Editing a minibinder against Sphaerobacter HypA

The target was the hydrogenase maturation nickel metallochaperone HypA from Sphaerobacter.

Target sequence: MSAETLRLDGNAAAGLLEQVFAFDVTVARSTCAGCGQTSPLGTLLLYGGEMGAVLRCPSCESVQMRVVQVREGYVMEMQGVVHLEIPPTVG

Starting binder: SFEKFMDFVEKQLIFALVVLKDDEDFLELLAFLSRIAKADSPEEIERIIRRELRKAENPDIKIIVRKLYKEFKEELLNN

Modelled complex:
Amino acid sequence: MSAETLRLDGNAAAGLLEQVFAFDVTVARSTCAGCGQTSPLGTLLLYGGEMGAVLRCPSCESVQMRVVQVREGYVMEMQGVVHLEIPPTVG
Amino acid sequence: SFEKFMDFVEKQLIFALVVLKDDEDFLELLAFLSRIAKADSPEEIERIIRRELRKAENPDIKIIVRKLYKEFKEELLNN
């Protein structure tokens, strides 16, 4: 019951993750611990609101990441991610 | 004060990452705290807290909400 079950689109995930990570999230990918699929970070399904969120795999909906917003930034749990693939920056 | 209450809310957000392993329970707590942050009055905050105490089934959520109610009384009700 309530807004916490409402899924936000993939643009919302990219917007949040750009605030959390210093690397370019549009070119990074995560590998899901639940199903093993590798997907761009921007395609993760965002559930939540302004104080924090759950990011689910677009293929199997297993939770990959959970995040809360604090005054000093973010605290993130990533137990649902096998690994991240972060390409090198230009230069 | 309201600032001290919100400092305590922030601590509960971090604690929730540690203790709320079920993702639906974690999302329930986030929705509850979001409603607290959007509330326009202490009376609305109290109503939100009391509602969550009645409906929450997860014992860790109940603990968090009871701690928030204690802090609410201390910081926002001039106790």

All structures and binding outcomes here were computed, and none was measured.

1. E28K with L30Y: probably a much worse binder, going by the prediction. On the binder's second helix, L30 had rested against target G52, while E28 had no steady partner. The variant could not be placed reliably on the target. Tyrosine may have been too bulky so near the target backbone, though the charge reversal was not tested separately. The starting sequence remained the working design.

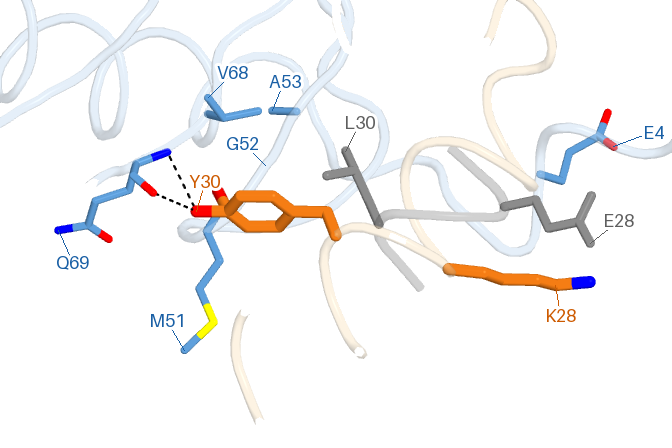
L30Y and E28K, with old side chains in gray, new ones in orange, and target residues including E4, M51 and G52 in blue. Each close-up shows one of several predicted models, with close polar atoms joined by dashes; the discussion ignores those that don't recur across predictions.

2. As for E28A with A37G, the binder ended up with about the same predicted binding. Both sat on helix 2, where position 28 still had no steady contact and glycine gave up alanine's contact with target M51. That small contact apparently mattered little. Neither edit was kept.

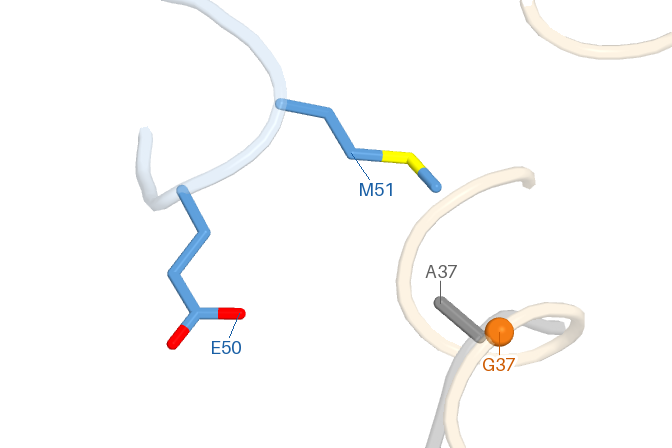
A37G beside target E50 and M51.

3. For this binder, L33M was predicted to be binding-neutral. Leucine and methionine both lay against target M51, suggesting that two similarly sized hydrophobic side chains could do the same job on helix 2. Leucine stayed.

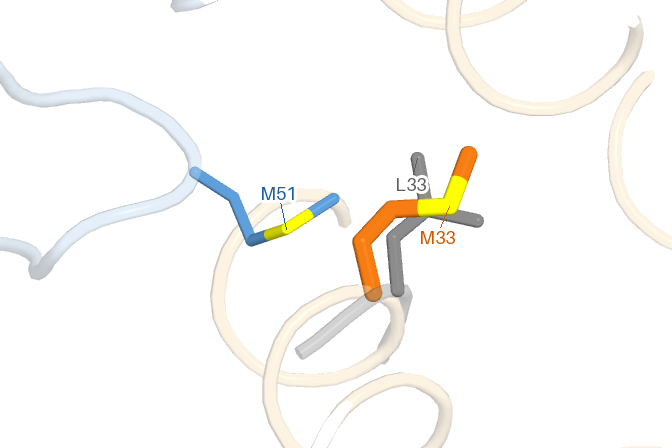
L33M beside target M51.

4. E10D, L20I and L33F: probably a better binder, as modelled. On helix 1, the shorter D10 kept its contact with target V70 and its salt bridge and backbone hydrogen bond to target R71, though it no longer packed against that arginine in this model. Binder I20, in the loop, retained the backbone hydrogen bond to target R66, and binder F33 still met target M51. These contacts did not explain the gain or single out an edit. All three entered the working design.

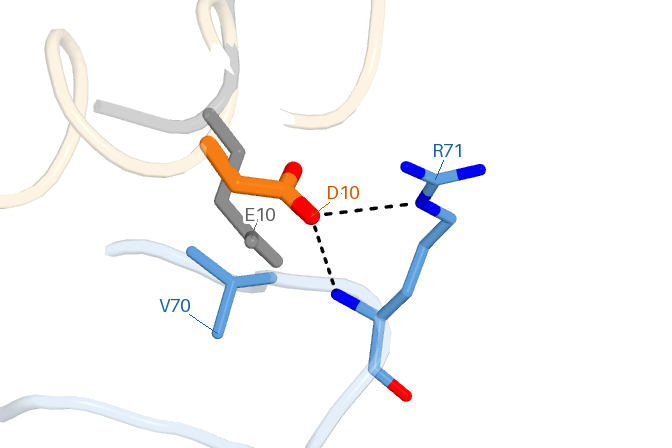
E10D with target V70 and R71.

5. As for D23Q, the binder ended up binding better in the prediction. Early in helix 2, aspartate had touched target V63 and formed a salt bridge with target R66. Glutamine instead lay against target Y47 and V54 and hydrogen-bonded to target R56. Its extra length and neutral amide plausibly suited a patch mixing nonpolar surface with arginines, although contacts elsewhere shifted too. Q23 was carried forward.

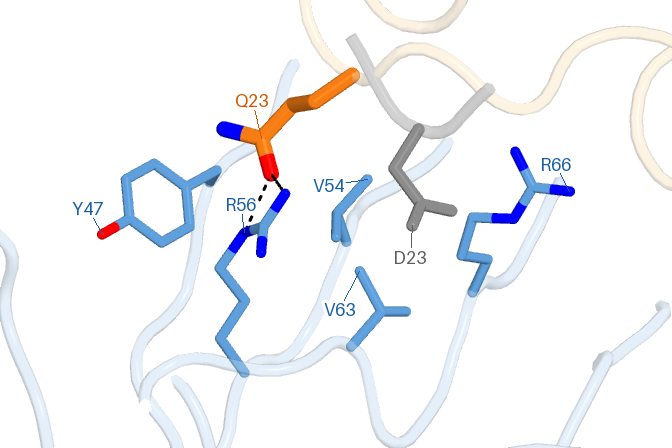
D23Q among target Y47, V54, R56, V63 and R66.

6. For this binder, I20F with Q23E was predicted to hinder binding severely. Binder F20 preserved the backbone bond to target R66. Binder E23 gained a salt bridge to target R56 and touched target V63, but left target Y47 and V54. The charge pair may have been a poor exchange for that packing, or the loop may have struggled with phenylalanine. Both were dropped.

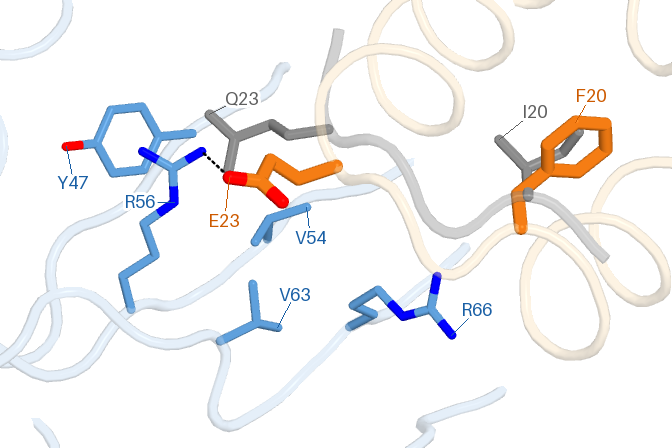
Q23E and I20F with target Y47, V54, R56 and R66.

7. M6I, L27E and L30I: a far worse binder, by prediction. Both isoleucines kept their predecessors' partners, target R71 for position 6 and target M51 and G52 for position 30. Binder L27 had packed against target Y47, but glutamate only grazed it, and binder Q23 lost that ring too. Putting charge at a hydrophobic contact was a plausible cause, though not an isolated one. The working design stood.

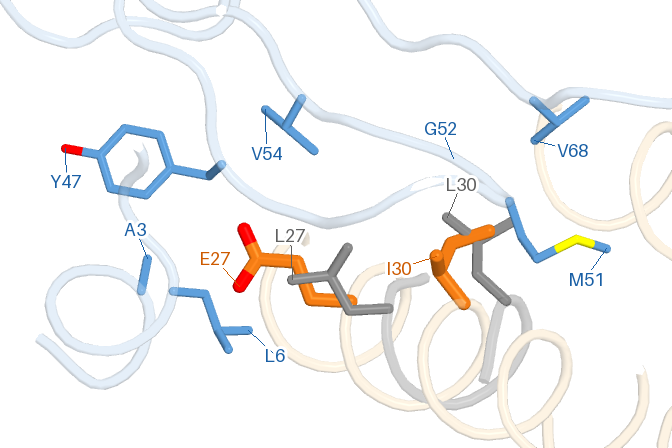
L30I and L27E near target Y47, M51, G52 and V54.

8. As for E3K, F26M and K38I, the binder ended up with much weaker computed binding. Two salt bridges disappeared, from binder E3 to target R71 and from binder K38 to target E50. On helix 2, the F26 ring had covered target V54, R66 and V68, which methionine scarcely reached. Any of these losses could have mattered, and none of the edits was retained.

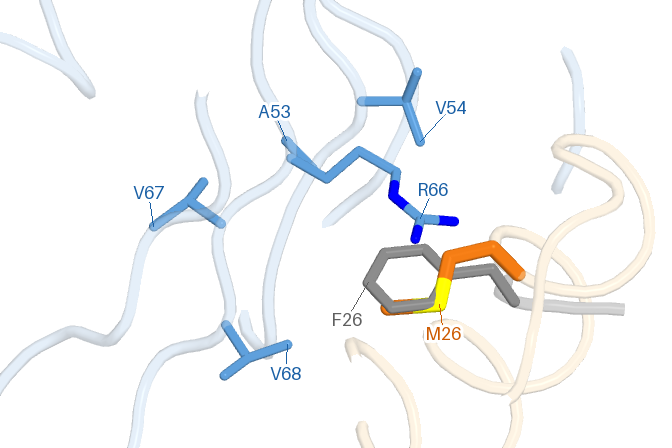
F26M facing target V54, R66 and V68.

9. For this binder, Q23R was expected to hinder binding badly. Arginine lost glutamine's packing against target Y47 and V54, and replaced the hydrogen bond to target R56 with a close approach between positive charges. As the only edit, it accounted for the drop, probably through both repulsion and lost packing. Q23 stayed.

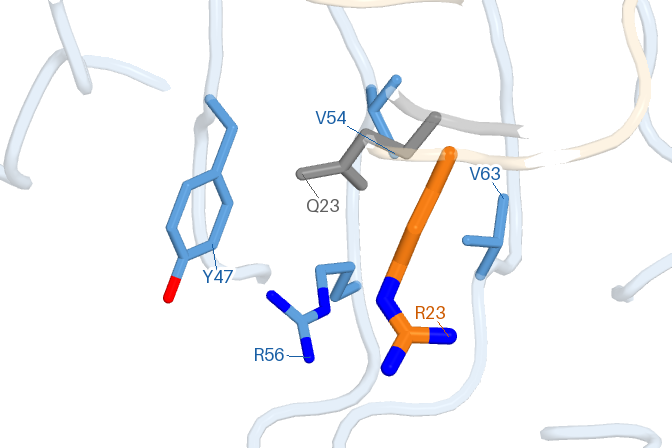
Q23R with target Y47, V54, R56 and V63.

10. L17P, I20L and L30Y: predicted to be a much poorer binder. No dependable bound arrangement emerged. On helix 1, L17 had packed against target R66, V68 and V75 and made a backbone hydrogen bond to that arginine. Proline could have distorted the helix, but L30Y had also been present when round 1 gave no clear placement, so blame remained uncertain. The set was discarded.

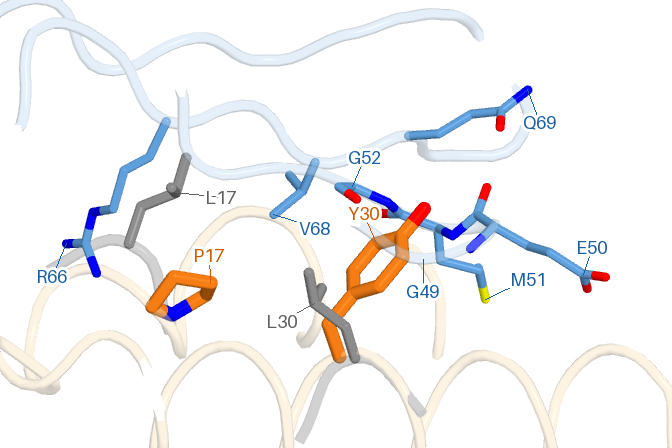
L17P and L30Y, laid onto the earlier design's pose, near target M51, G52, R66 and V68.

11. As for L13S, I20T and Q23E, the binder ended up binding far worse in the model. On helix 1, L13 had covered target V68 and V70, whereas the small, polar serine hardly met them. Binder T20 hydrogen-bonded to target R66, and binder E23 again paired with target R56 while losing target Y47. Reduced hydrophobic burial was a reasonable explanation, but the edits' shares were unknown. None was kept.

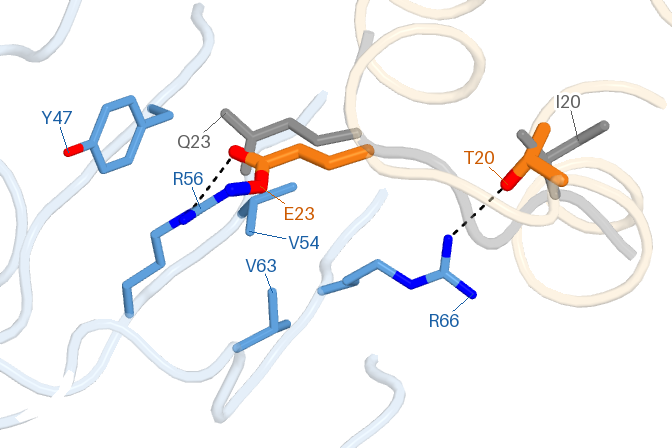
Q23E and I20T near target Y47, V54, R56 and R66.

12. For this binder, L13Y, L17D and F26Y together greatly hindered predicted binding. The three original side chains had all converged on target V68, and the variant had no trustworthy placement. Adding a charge and two hydroxyl groups probably suited this valine-rich surface poorly, since polar groups are costly to bury without partners. The working design was unchanged.

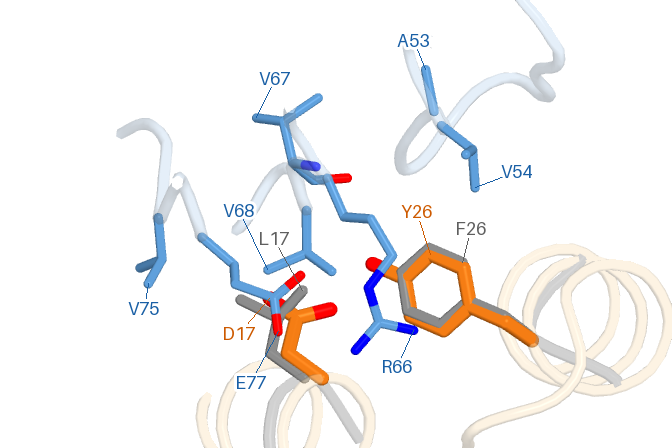
L17D and F26Y, laid onto the earlier design's pose, with target V54, R66, V68 and V75.

13. F26Y with L30I: most likely a far worse binder, as computed. Both helix 2 positions kept their partners, and tyrosine even added a hydrogen bond to the backbone of target V67, so their own contacts did not explain the drop. Binder Q23 did lose target Y47 and V54, hinting that small shape changes had disturbed the fit nearby. Both edits were rejected.

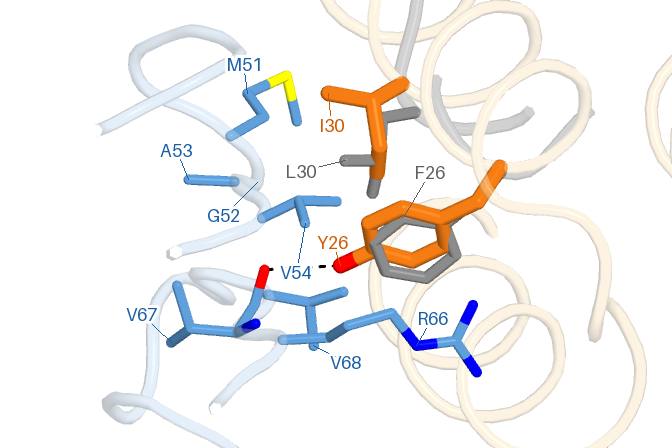
F26Y and L30I with target M51, G52, V54, V67 and V68.

14. As for M6F with I61V, the binder ended up with better predicted binding. On helix 1, phenylalanine lay against target R71, as methionine had. A flat aromatic ring can pair favorably with arginine, which may explain the gain. Position 61 on helix 4 had no steady target contact before or after, but an effect through the binder's fold could not be excluded. Both joined the working design.

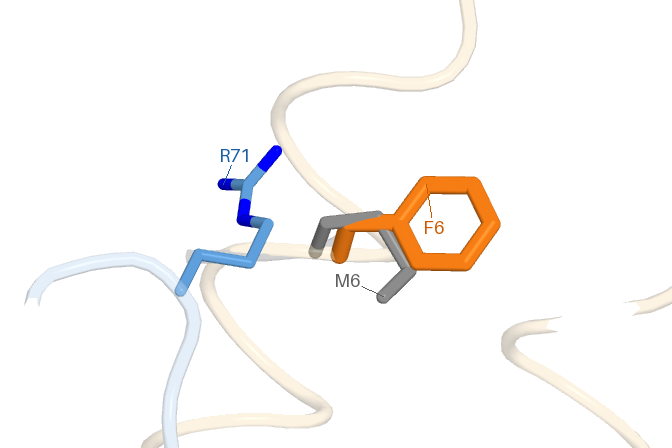
M6F beside target R71.

15. For this binder, I14V, Q23D and E24P were predicted to hinder binding. On helix 1, the shorter V14 kept target V75 but lost target V70. Binder D23 formed salt bridges with target R56 and R66 yet gave up target Y47, and binder P24 lost glutamate's contact with target T5. Added charge pairs again seemed unable to offset the accompanying changes, and the set was dropped.

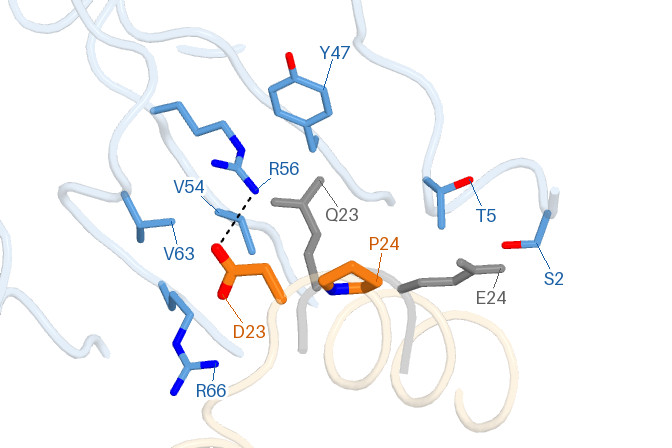
Q23D and E24P with target T5, Y47, V54, R56 and R66.

16. F6M with I14V: probably a worse binder, according to the model. The restored methionine only brushed target R71, and valine again fell short of target V70. This fitted a preference for the larger side chains at both helix 1 positions, without separating their effects. Binder F6 and I14 stayed.

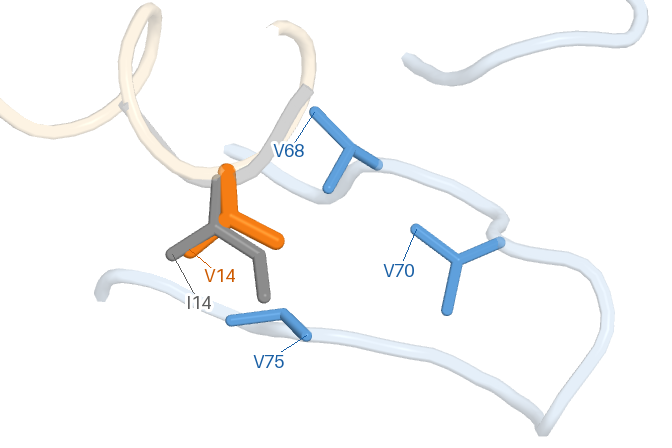
I14V near target V68, V70 and V75.

17. As for L17Q, the binder ended up with weaker predicted binding. Glutamine kept the backbone bond to target R66 and the packing against target V68 and V75, and added hydrogen bonds to the target backbone at R66 and V75. However, it stopped packing against that arginine, and binder K21 lost its salt bridge to target E77. The new bonds probably did not repay the cost of burying an amide. Leucine was retained.

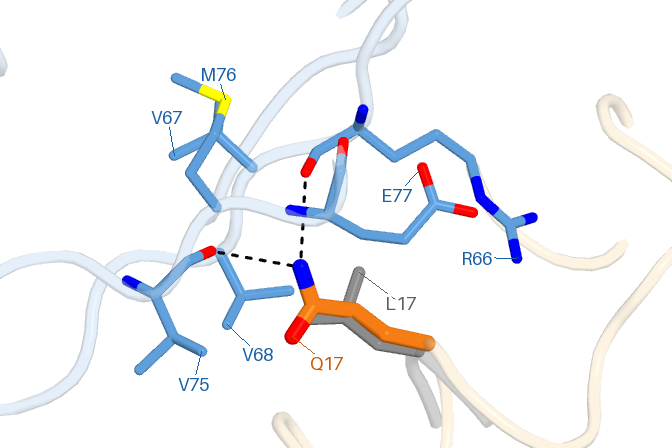
L17Q among target R66, V68, V75 and E77.

The best design overall came from round 14. It carried M6F, E10D, L20I, D23Q, L33F and I61V, had a confidently modelled interface, and was predicted to bind far better than the start.

Final binder: SFEKFFDFVDKQLIFALVVIKDQEDFLELLAFFSRIAKADSPEEIERIIRRELRKAENPDVKIIVRKLYKEFKEELLNN

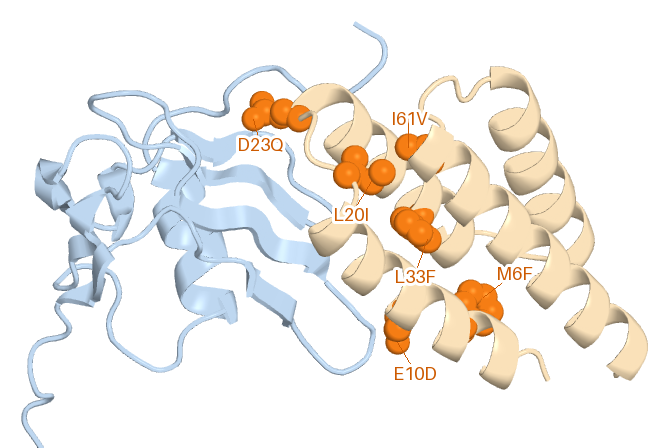
The final complex, with the target in pale blue, the binder in pale orange and side chains that differ from the start as orange spheres.

The predictions favored a hydrophobic center, with binder L13, I14, L17 and F26 covering target V54, V68, V70 and V75. Beside it, they favored leucine at binder 27 against target Y47, and at binder 30 against target M51 and G52. Of these positions only 17 was edited alone, so the other preferences were less certain. The clearest choice was neutral glutamine at binder 23, which combined packing with a hydrogen bond to target R56 and beat both aspartate and arginine in single edits.

At the rim, the favored design surrounded target R71 with aromatic F6 and acidic E3, D7 and D10. It also paired binder K38 with target E50 and held target R66 through backbone bonds from binder 17 and 20. Binder positions 33 and 37 appeared more tolerant. The predictions argued against charge at binder 23, tyrosine or isoleucine at binder 30 (both tried only in combinations), and smaller or more polar side chains in the center, even where they added a hydrogen bond.